The target is the DUF2141 domain-containing protein from Hoylesella marshii.

Target sequence: MKKLILMLAMAAIGSTMAAQNAHITVKGVKNSQGKVLLMVDCKAPQNGEPAKPVMAMADAKVGDVTFDMEIPMAESWTVSVFHDENGDYKMDMDAEGRPAEGYVRKAFQPEKDGTSMVLKLYYPVF

Starting minibinder: QDVFEKRLKEMISKMSKEDAEKLKELIKKYGKKARAVIMFMYFYYKSMGKDVGNIDIETIEEVLKQ

Computed backbone of the complex, before any changes:
Amino acid sequence: MKKLILMLAMAAIGSTMAAQNAHITVKGVKNSQGKVLLMVDCKAPQNGEPAKPVMAMADAKVGDVTFDMEIPMAESWTVSVFHDENGDYKMDMDAEGRPAEGYVRKAFQPEKDGTSMVLKLYYPVF
Amino acid sequence: QDVFEKRLKEMISKMSKEDAEKLKELIKKYGKKARAVIMFMYFYYKSMGKDVGNIDIETIEEVLKQ
Repeated sequence: MKKLILMLAMAAIGSTMAAQNAHITVKGVKNSQGKVLLMVDCKAPQNGEPAKPVMAMADAKVGDVTFDMEIPMAESWTVSVFHDENGDYKMDMDAEGRPAEGYVRKAFQPEKDGTSMVLKLYYPVF
Repeated sequence: QDVFEKRLKEMISKMSKEDAEKLKELIKKYGKKARAVIMFMYFYYKSMGKDVGNIDIETIEEVLKQ
């Protein structure tokens, strides 16, 4: 497997492949347990053909967790973030219809010279 | 009642035998890490109105290899 070669080829064709480096800041991370999972849905400009999502994972830490990612240009980016505190991944709603763990989803418009995106995690309150 | 197992059965029931076996191999190989990544992909597909039998197994594997 030559993933480095594929990444270099993408970088070498950067002017012909519409992708950019994006900086994503996830704020409000409550604790350092588990992982922060991030996914970017890239809305295709026509027909809504599914684009391959871009996914990343980082260790949780209190406050801000940042991601620097190369993301394909698209009509829009929808970023979803989930704090999986104990690795059992309970993305179901609680009894009040709210996410069981820290979560946020937000849409962004890519900017031509680089995109900086900020999302705030929300945790359920009992 | 394990939510992961219920959702895994749903995904497997909607995918090819080949894809199902690959997904099971990833779960066996990466354990808890794979469960987290797979469930995030499931949530993504479900929330976007997409068929969970078509989850992007290649993307899942790529993240797990990092």

All structures and binding effects described here came from computation, not from measurement.

## Round 1: R7S/V63I

With R7S/V63I, predicted affinity fell below that of the starting design. The binder's Arg7 had formed a salt bridge with target Asp92, and its Val63 had rested on target Met55. The mutant could not be placed reliably on the target, so there were no new contacts to interpret.

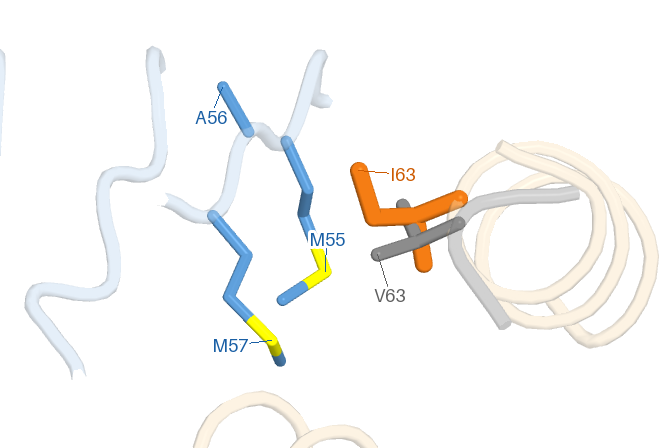
V63I near target Met55, Ala56 and Met57, with the old side chain gray, the new one orange and target residues blue. Throughout, dashed lines are the polar contacts of just the one model drawn; some don't hold up in repeat predictions, and the text doesn't count them.

## Round 2: D56S/T59S

Mutant D56S/T59S showed enhanced predicted binding and became the incumbent. Both original residues had only grazed the target around Lys52 and Pro53. Both serines packed against Pro53, and Ser59 hydrogen-bonded to its backbone. The smaller side chains may have let the binder settle closer, since its Val63 also reached target Ala56, although the Arg7 salt bridge disappeared.

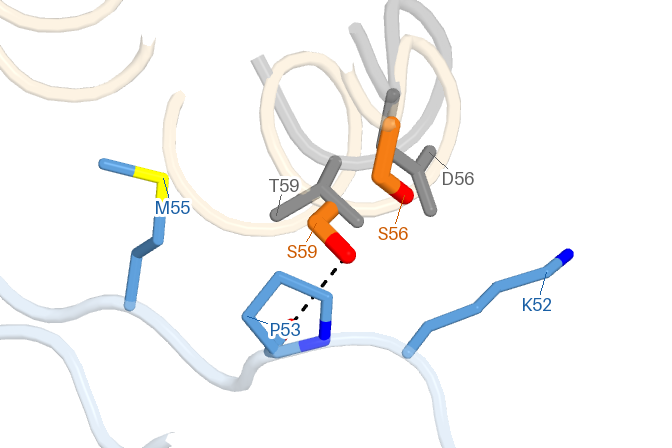
D56S/T59S beside target Lys52, Pro53 and Met55.

## Round 3: Y44K/V63A

Y44K/V63A was predicted to bind far more weakly than the incumbent. Binder Tyr44 had lain against target Met39 and hydrogen-bonded to Asp41, while Val63 had covered target Met55 and Ala56. No trustworthy arrangement emerged for the mutant, though lost hydrophobic packing at either site was a plausible cause.

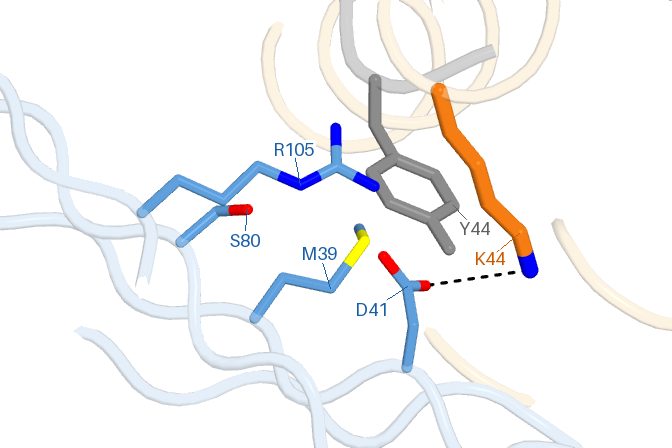
Y44K among target Met39, Asp41, Ser80 and Arg105.

## Round 4: K33E/F43W

K33E/F43W raised the predicted affinity, and both mutations were carried forward. Binder Lys33 had leaned on target Met57, whereas Glu33 formed a salt bridge with target Lys35. The binder's Trp43 kept the phenylalanine's contacts with target Met91 and Met93, exchanging Pro99 and Tyr103 for Arg105. Either the charge pairing or the broader ring could have helped.

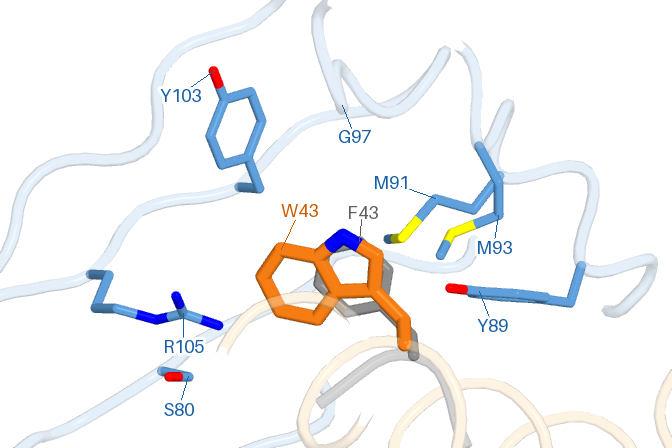
F43W with target Met91, Met93, Tyr103 and Arg105.

## Round 5: R7L/E58Q

In mutant R7L/E58Q, computed binding was greatly diminished. The incumbent's Arg7 had hydrogen-bonded to the backbone of target Met91, but leucine made no lasting contact. Binder Gln58 still lay against target Lys52, without the glutamate's salt bridge. Each mutation removed a polar interaction, and their costs could not be separated.

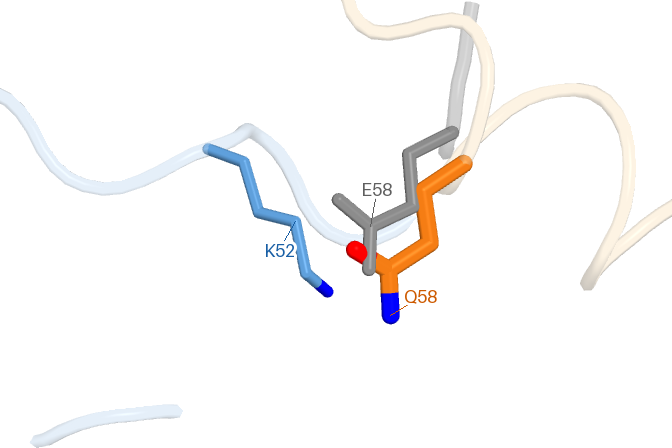
E58Q beside target Lys52.

## Round 6: Y44V/K50R

Y44V/K50R was predicted to bind more strongly and became the incumbent. Binder Val44 gave up the tyrosine's hydrogen bond to target Asp41 but packed against Met39 and Ser80, while Arg50 preserved the lysine's salt bridge to Asp41. The binder's Tyr45 also reached Met39, suggesting that the compact valine allowed a closer fit, though the arginine may have contributed too.

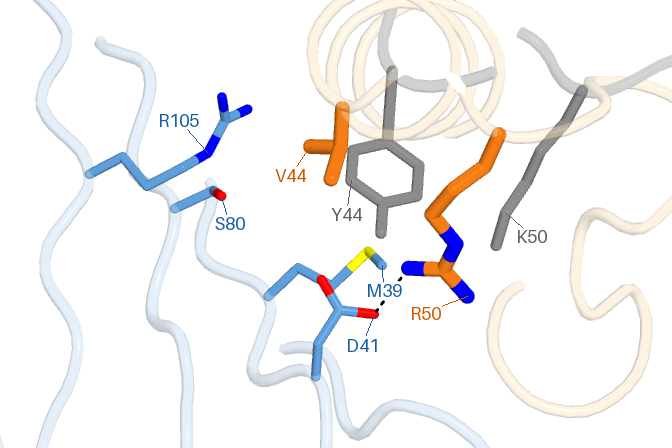
Y44V/K50R with target Met39, Asp41, Ser80 and Arg105.

## Round 7: F4H/R7Y

With F4H/R7Y, predicted affinity dropped below the incumbent's. Binder His4 reached target Lys90, where phenylalanine had made no consistent contact. Tyr7, however, only brushed target Met93, whereas the arginine had packed against Met91. The new contact may not have made up for the lost one.

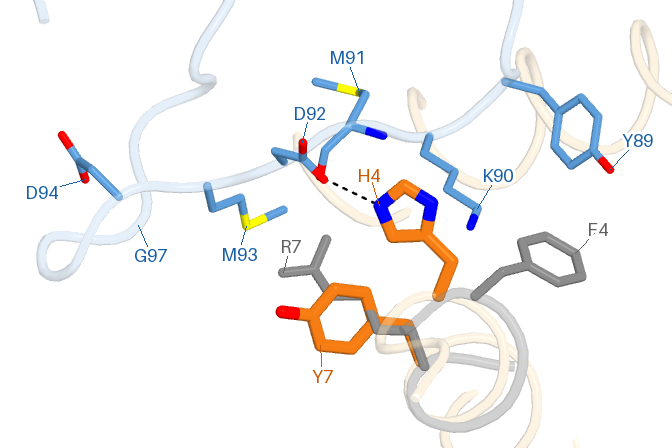
F4H/R7Y near target Lys90, Met91 and Met93.

## Round 8: K32R/E58D

Mutant K32R/E58D roughly preserved predicted binding, and the incumbent stayed. Like the lysine before it, binder Arg32 merely skimmed the target near Gly87. The shorter Asp58 still touched target Lys52 but lost the salt bridge. That bridge therefore looked dispensable here, perhaps because the incumbent's Glu62 also paired with Lys52.

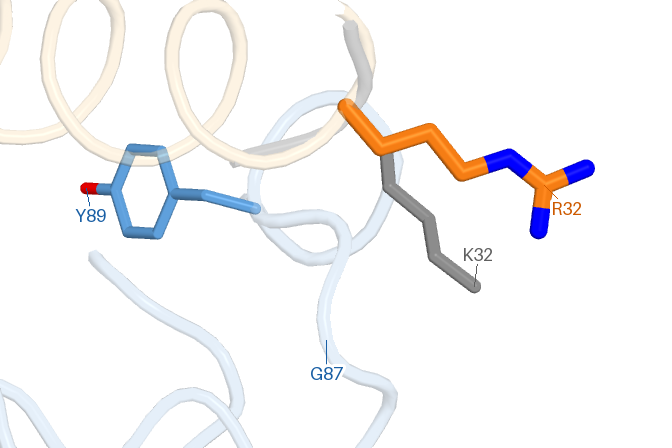
K32R near target Gly87 and Tyr89.

## Round 9: V3F/S59Q

V3F/S59Q was expected to bind much more weakly than the incumbent. Binder Phe3 gained a contact with target Asp92 that valine had lacked. Gln59 kept the serine's hydrogen bond to the target Pro53 backbone but lost its packing on Pro53 and Met55. Binder Ser56 and Glu58 lost packing too, as though the longer side chain had propped this region away.

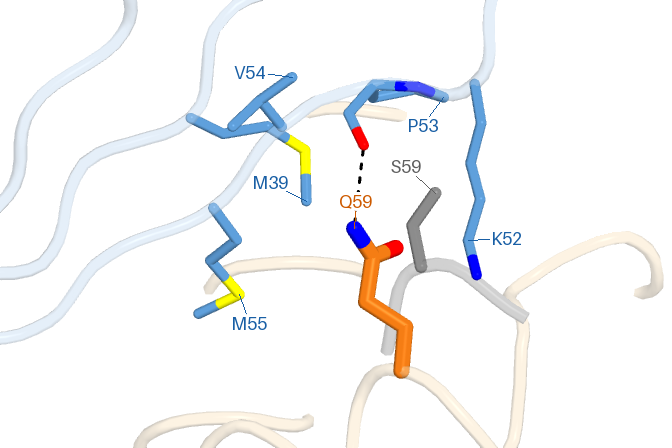
S59Q beside target Lys52, Pro53 and Met55.

## Round 10: F40V/V44L

F40V/V44L lowered the predicted affinity sharply. Binder Phe40 had nestled among target Leu37, Leu38, Met39, Met55, Ser80, Val81 and Phe82, while valine reached only Leu37, Phe82 and Met91. Binder Leu44 retained the contacts with target Met39 and Ser80, so an underfilled hydrophobic site at position 40 seemed the likelier cause.

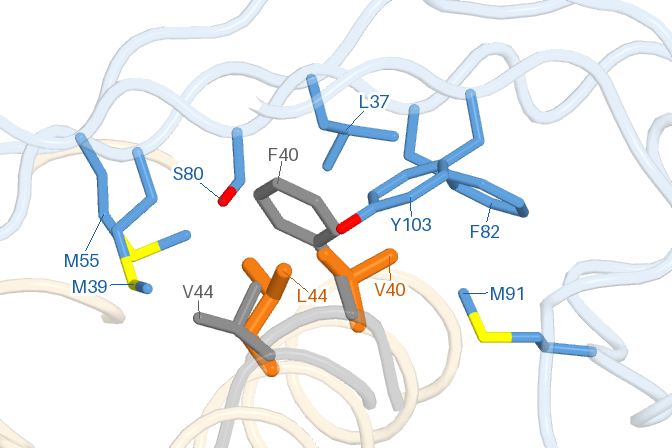
F40V/V44L among target Leu37, Met39, Met55, Ser80 and Phe82.

## Round 11: M39D/S59Q

Mutant M39D/S59Q had greatly diminished binding in the prediction. Binder position 39 hardly met the target, grazing Met91 before and Tyr89 after. Gln59 again held its backbone hydrogen bond while losing packing on target Pro53 and Met55, and binder Glu62 lost its bridge to Lys52. The recurrence with a different partner mutation pointed toward the glutamine.

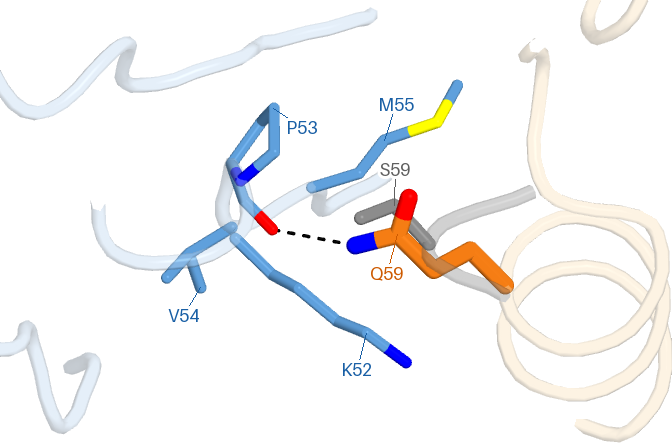
S59Q with target Lys52, Pro53, Val54 and Met55.

## Round 12: K32E/Y45S

K32E/Y45S was modelled as binding far more weakly than the incumbent. Binder Glu32 packed against target Tyr89, which lysine had only brushed, but Ser45 lost the tyrosine's hold on target Met39. Binder Ser56 and Ser59 also stopped packing on target Pro53. Removing the ring may have loosened this whole side of the interface.

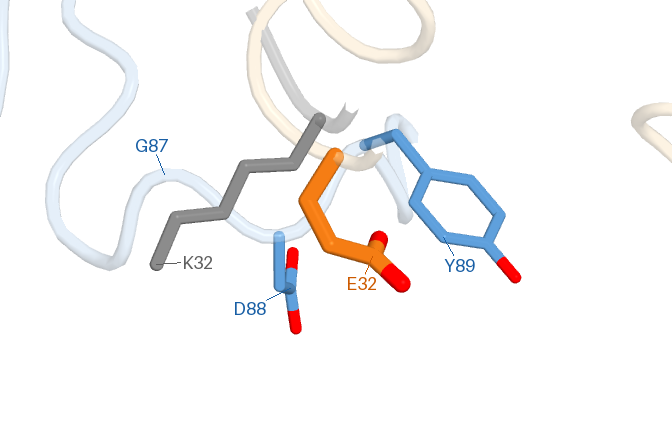
K32E near target Gly87, Asp88 and Tyr89.

## Round 13: W43Q/S56L

With W43Q/S56L, computed affinity fell steeply. The incumbent's Trp43 had spread across target Met93, Pro99 and Tyr103, whereas glutamine packed only on Met91. Binder Leu56 kept target Pro53 and added Lys52, but Glu58 lost its packing there. A flexible amide was probably a poor replacement for the indole, though the leucine could also have cost something.

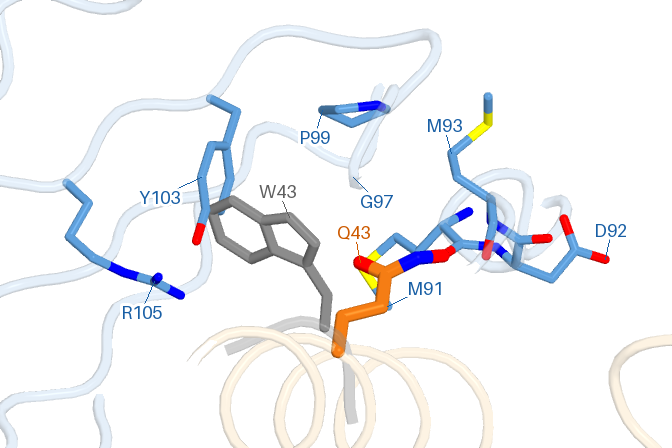
W43Q among target Met91, Met93, Pro99 and Tyr103.

## Round 14: F40I/K65I

In mutant F40I/K65I, predicted binding was much diminished. Binder position 65 had no persistent target contact as either residue. Ile40 retained target Leu37, Leu38 and Phe82 but lost Met39, Met55, Ser80 and Val81. Hydrophobicity alone seemed insufficient without the reach of the flat ring.

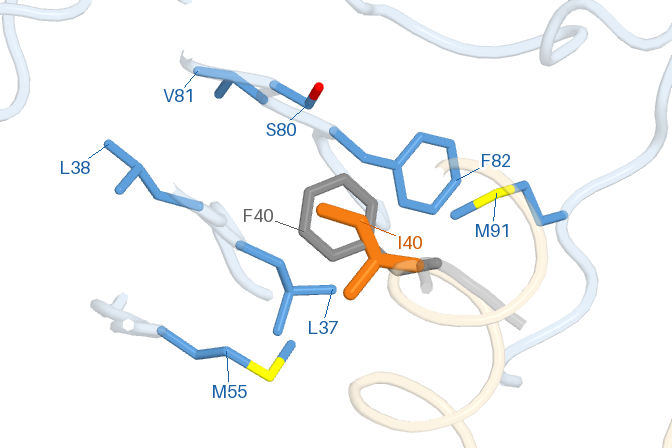
F40I among target Leu37, Leu38, Met55, Ser80 and Phe82.

## Round 15: F4Q/V44Q

F4Q/V44Q was predicted to bind more weakly than the incumbent. Binder Gln4 added a hydrogen bond to the backbone of target Asp88. Gln44 stayed on target Met39 and replaced valine's packing on Ser80 with hydrogen bonds to Ser80 and Arg105, while binder Tyr45 lost Met39. The new bonds may not have repaid the cost of stripping water from the amides.

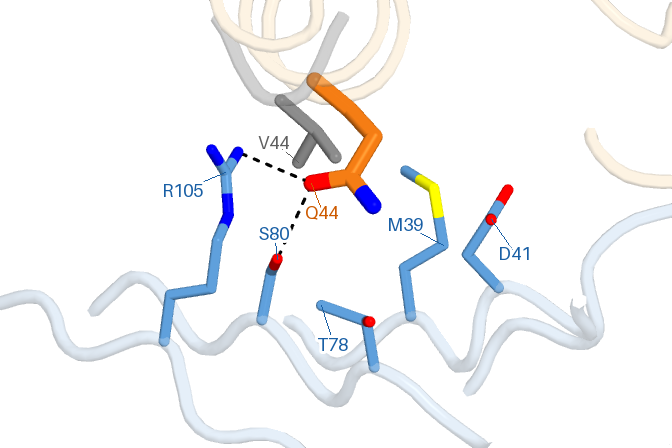
V44Q with target Met39, Ser80 and Arg105.

## Round 16: F40Q/V44N

F40Q/V44N brought a large drop in predicted affinity. Binder Gln40 hydrogen-bonded to the backbone of target Leu37 and Ser80 but kept only Leu37 of the ring's packing partners. Asn44 stayed on target Met39 and bonded to Ser80 and Arg105. Polar bonds appeared to be a poor trade for nonpolar packing here.

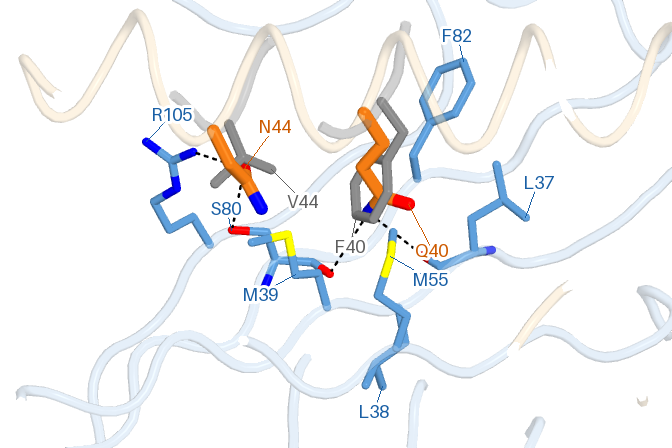
F40Q/V44N among target Leu37, Met39, Ser80 and Arg105.

## Round 17: E33M/F40Y

Mutant E33M/F40Y showed greatly diminished computed binding. The incumbent's Glu33 had by then only grazed target Lys35, and methionine packed on Met57 instead. Binder Tyr40 kept much of the ring's packing, lost target Ser80 and Val81 as packing partners, and hydrogen-bonded to the backbone of Leu37, Met39 and Ser80. Binder Trp43 lost target Tyr103. The contacts did not readily explain so large a loss, though burying a hydroxyl may have been costly.

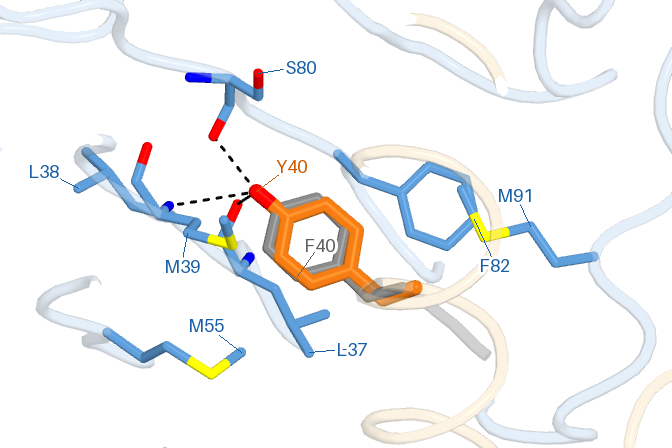
F40Y among target Leu37, Leu38, Met39, Ser80 and Phe82.

## Round 18: R35L/V44F

R35L/V44F was predicted to bind far more weakly than the incumbent. Binder Leu35 packed against target Tyr89, which arginine had scarcely reached, and Phe44 added target Asp41 to valine's contacts. However, binder Tyr45 lost target Met39, and Ser59 lost its packing on Pro53 and Met55. The bulkier ring may have displaced its neighbours.

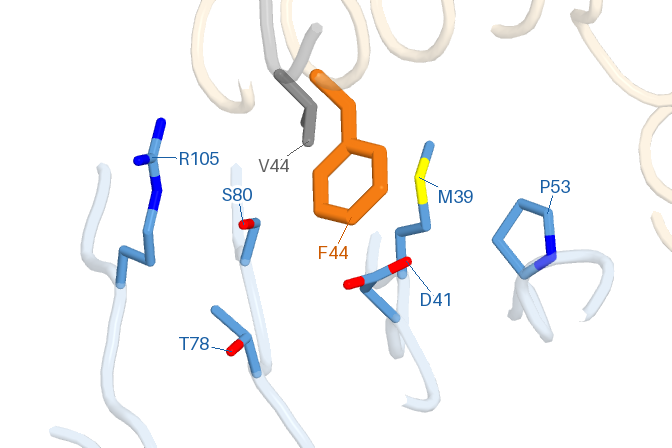
V44F with target Met39, Asp41 and Ser80.

## What the target wants

The best design came from round 6. It carried K33E/F43W/Y44V/K50R/D56S/T59S and was predicted to bind far better than the start, with a confidently modelled interface.

Final minibinder: QDVFEKRLKEMISKMSKEDAEKLKELIKKYGKEARAVIMFMYWVYKSMGRDVGNISIESIEEVLKQ

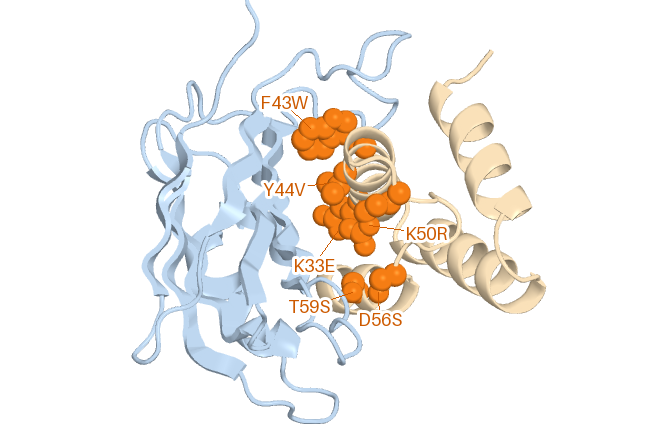
The whole final complex, with the target pale blue, the binder pale orange and side chains that differ from the start as orange spheres.

The predictions favored a hydrophobic centre on the binder's third helix, set against the target's strands. They favored phenylalanine at binder position 40, among target Leu37, Met39, Met55 and Phe82, and a large aromatic at 43, over Met93, Pro99 and Tyr103. A compact valine at 44, with Tyr45 alongside, suited target Met39.

Around that centre, the favored binder had serines at 56 and 59 against target Pro53, Val63 on Met55 and Ala56, Arg50 paired with Asp41, and an acidic side chain paired with Lys52. Every design that replaced binder Arg7 fared worse.

The predictions argued against smaller or more polar residues at binder position 40, polar or bulky ones at 44, and glutamine at 43 or 59. Because mutations came in pairs, these preferences remain inferences, firmest where a pattern recurred. Extra hydrogen bonds or peripheral contacts generally did not compensate for lost packing.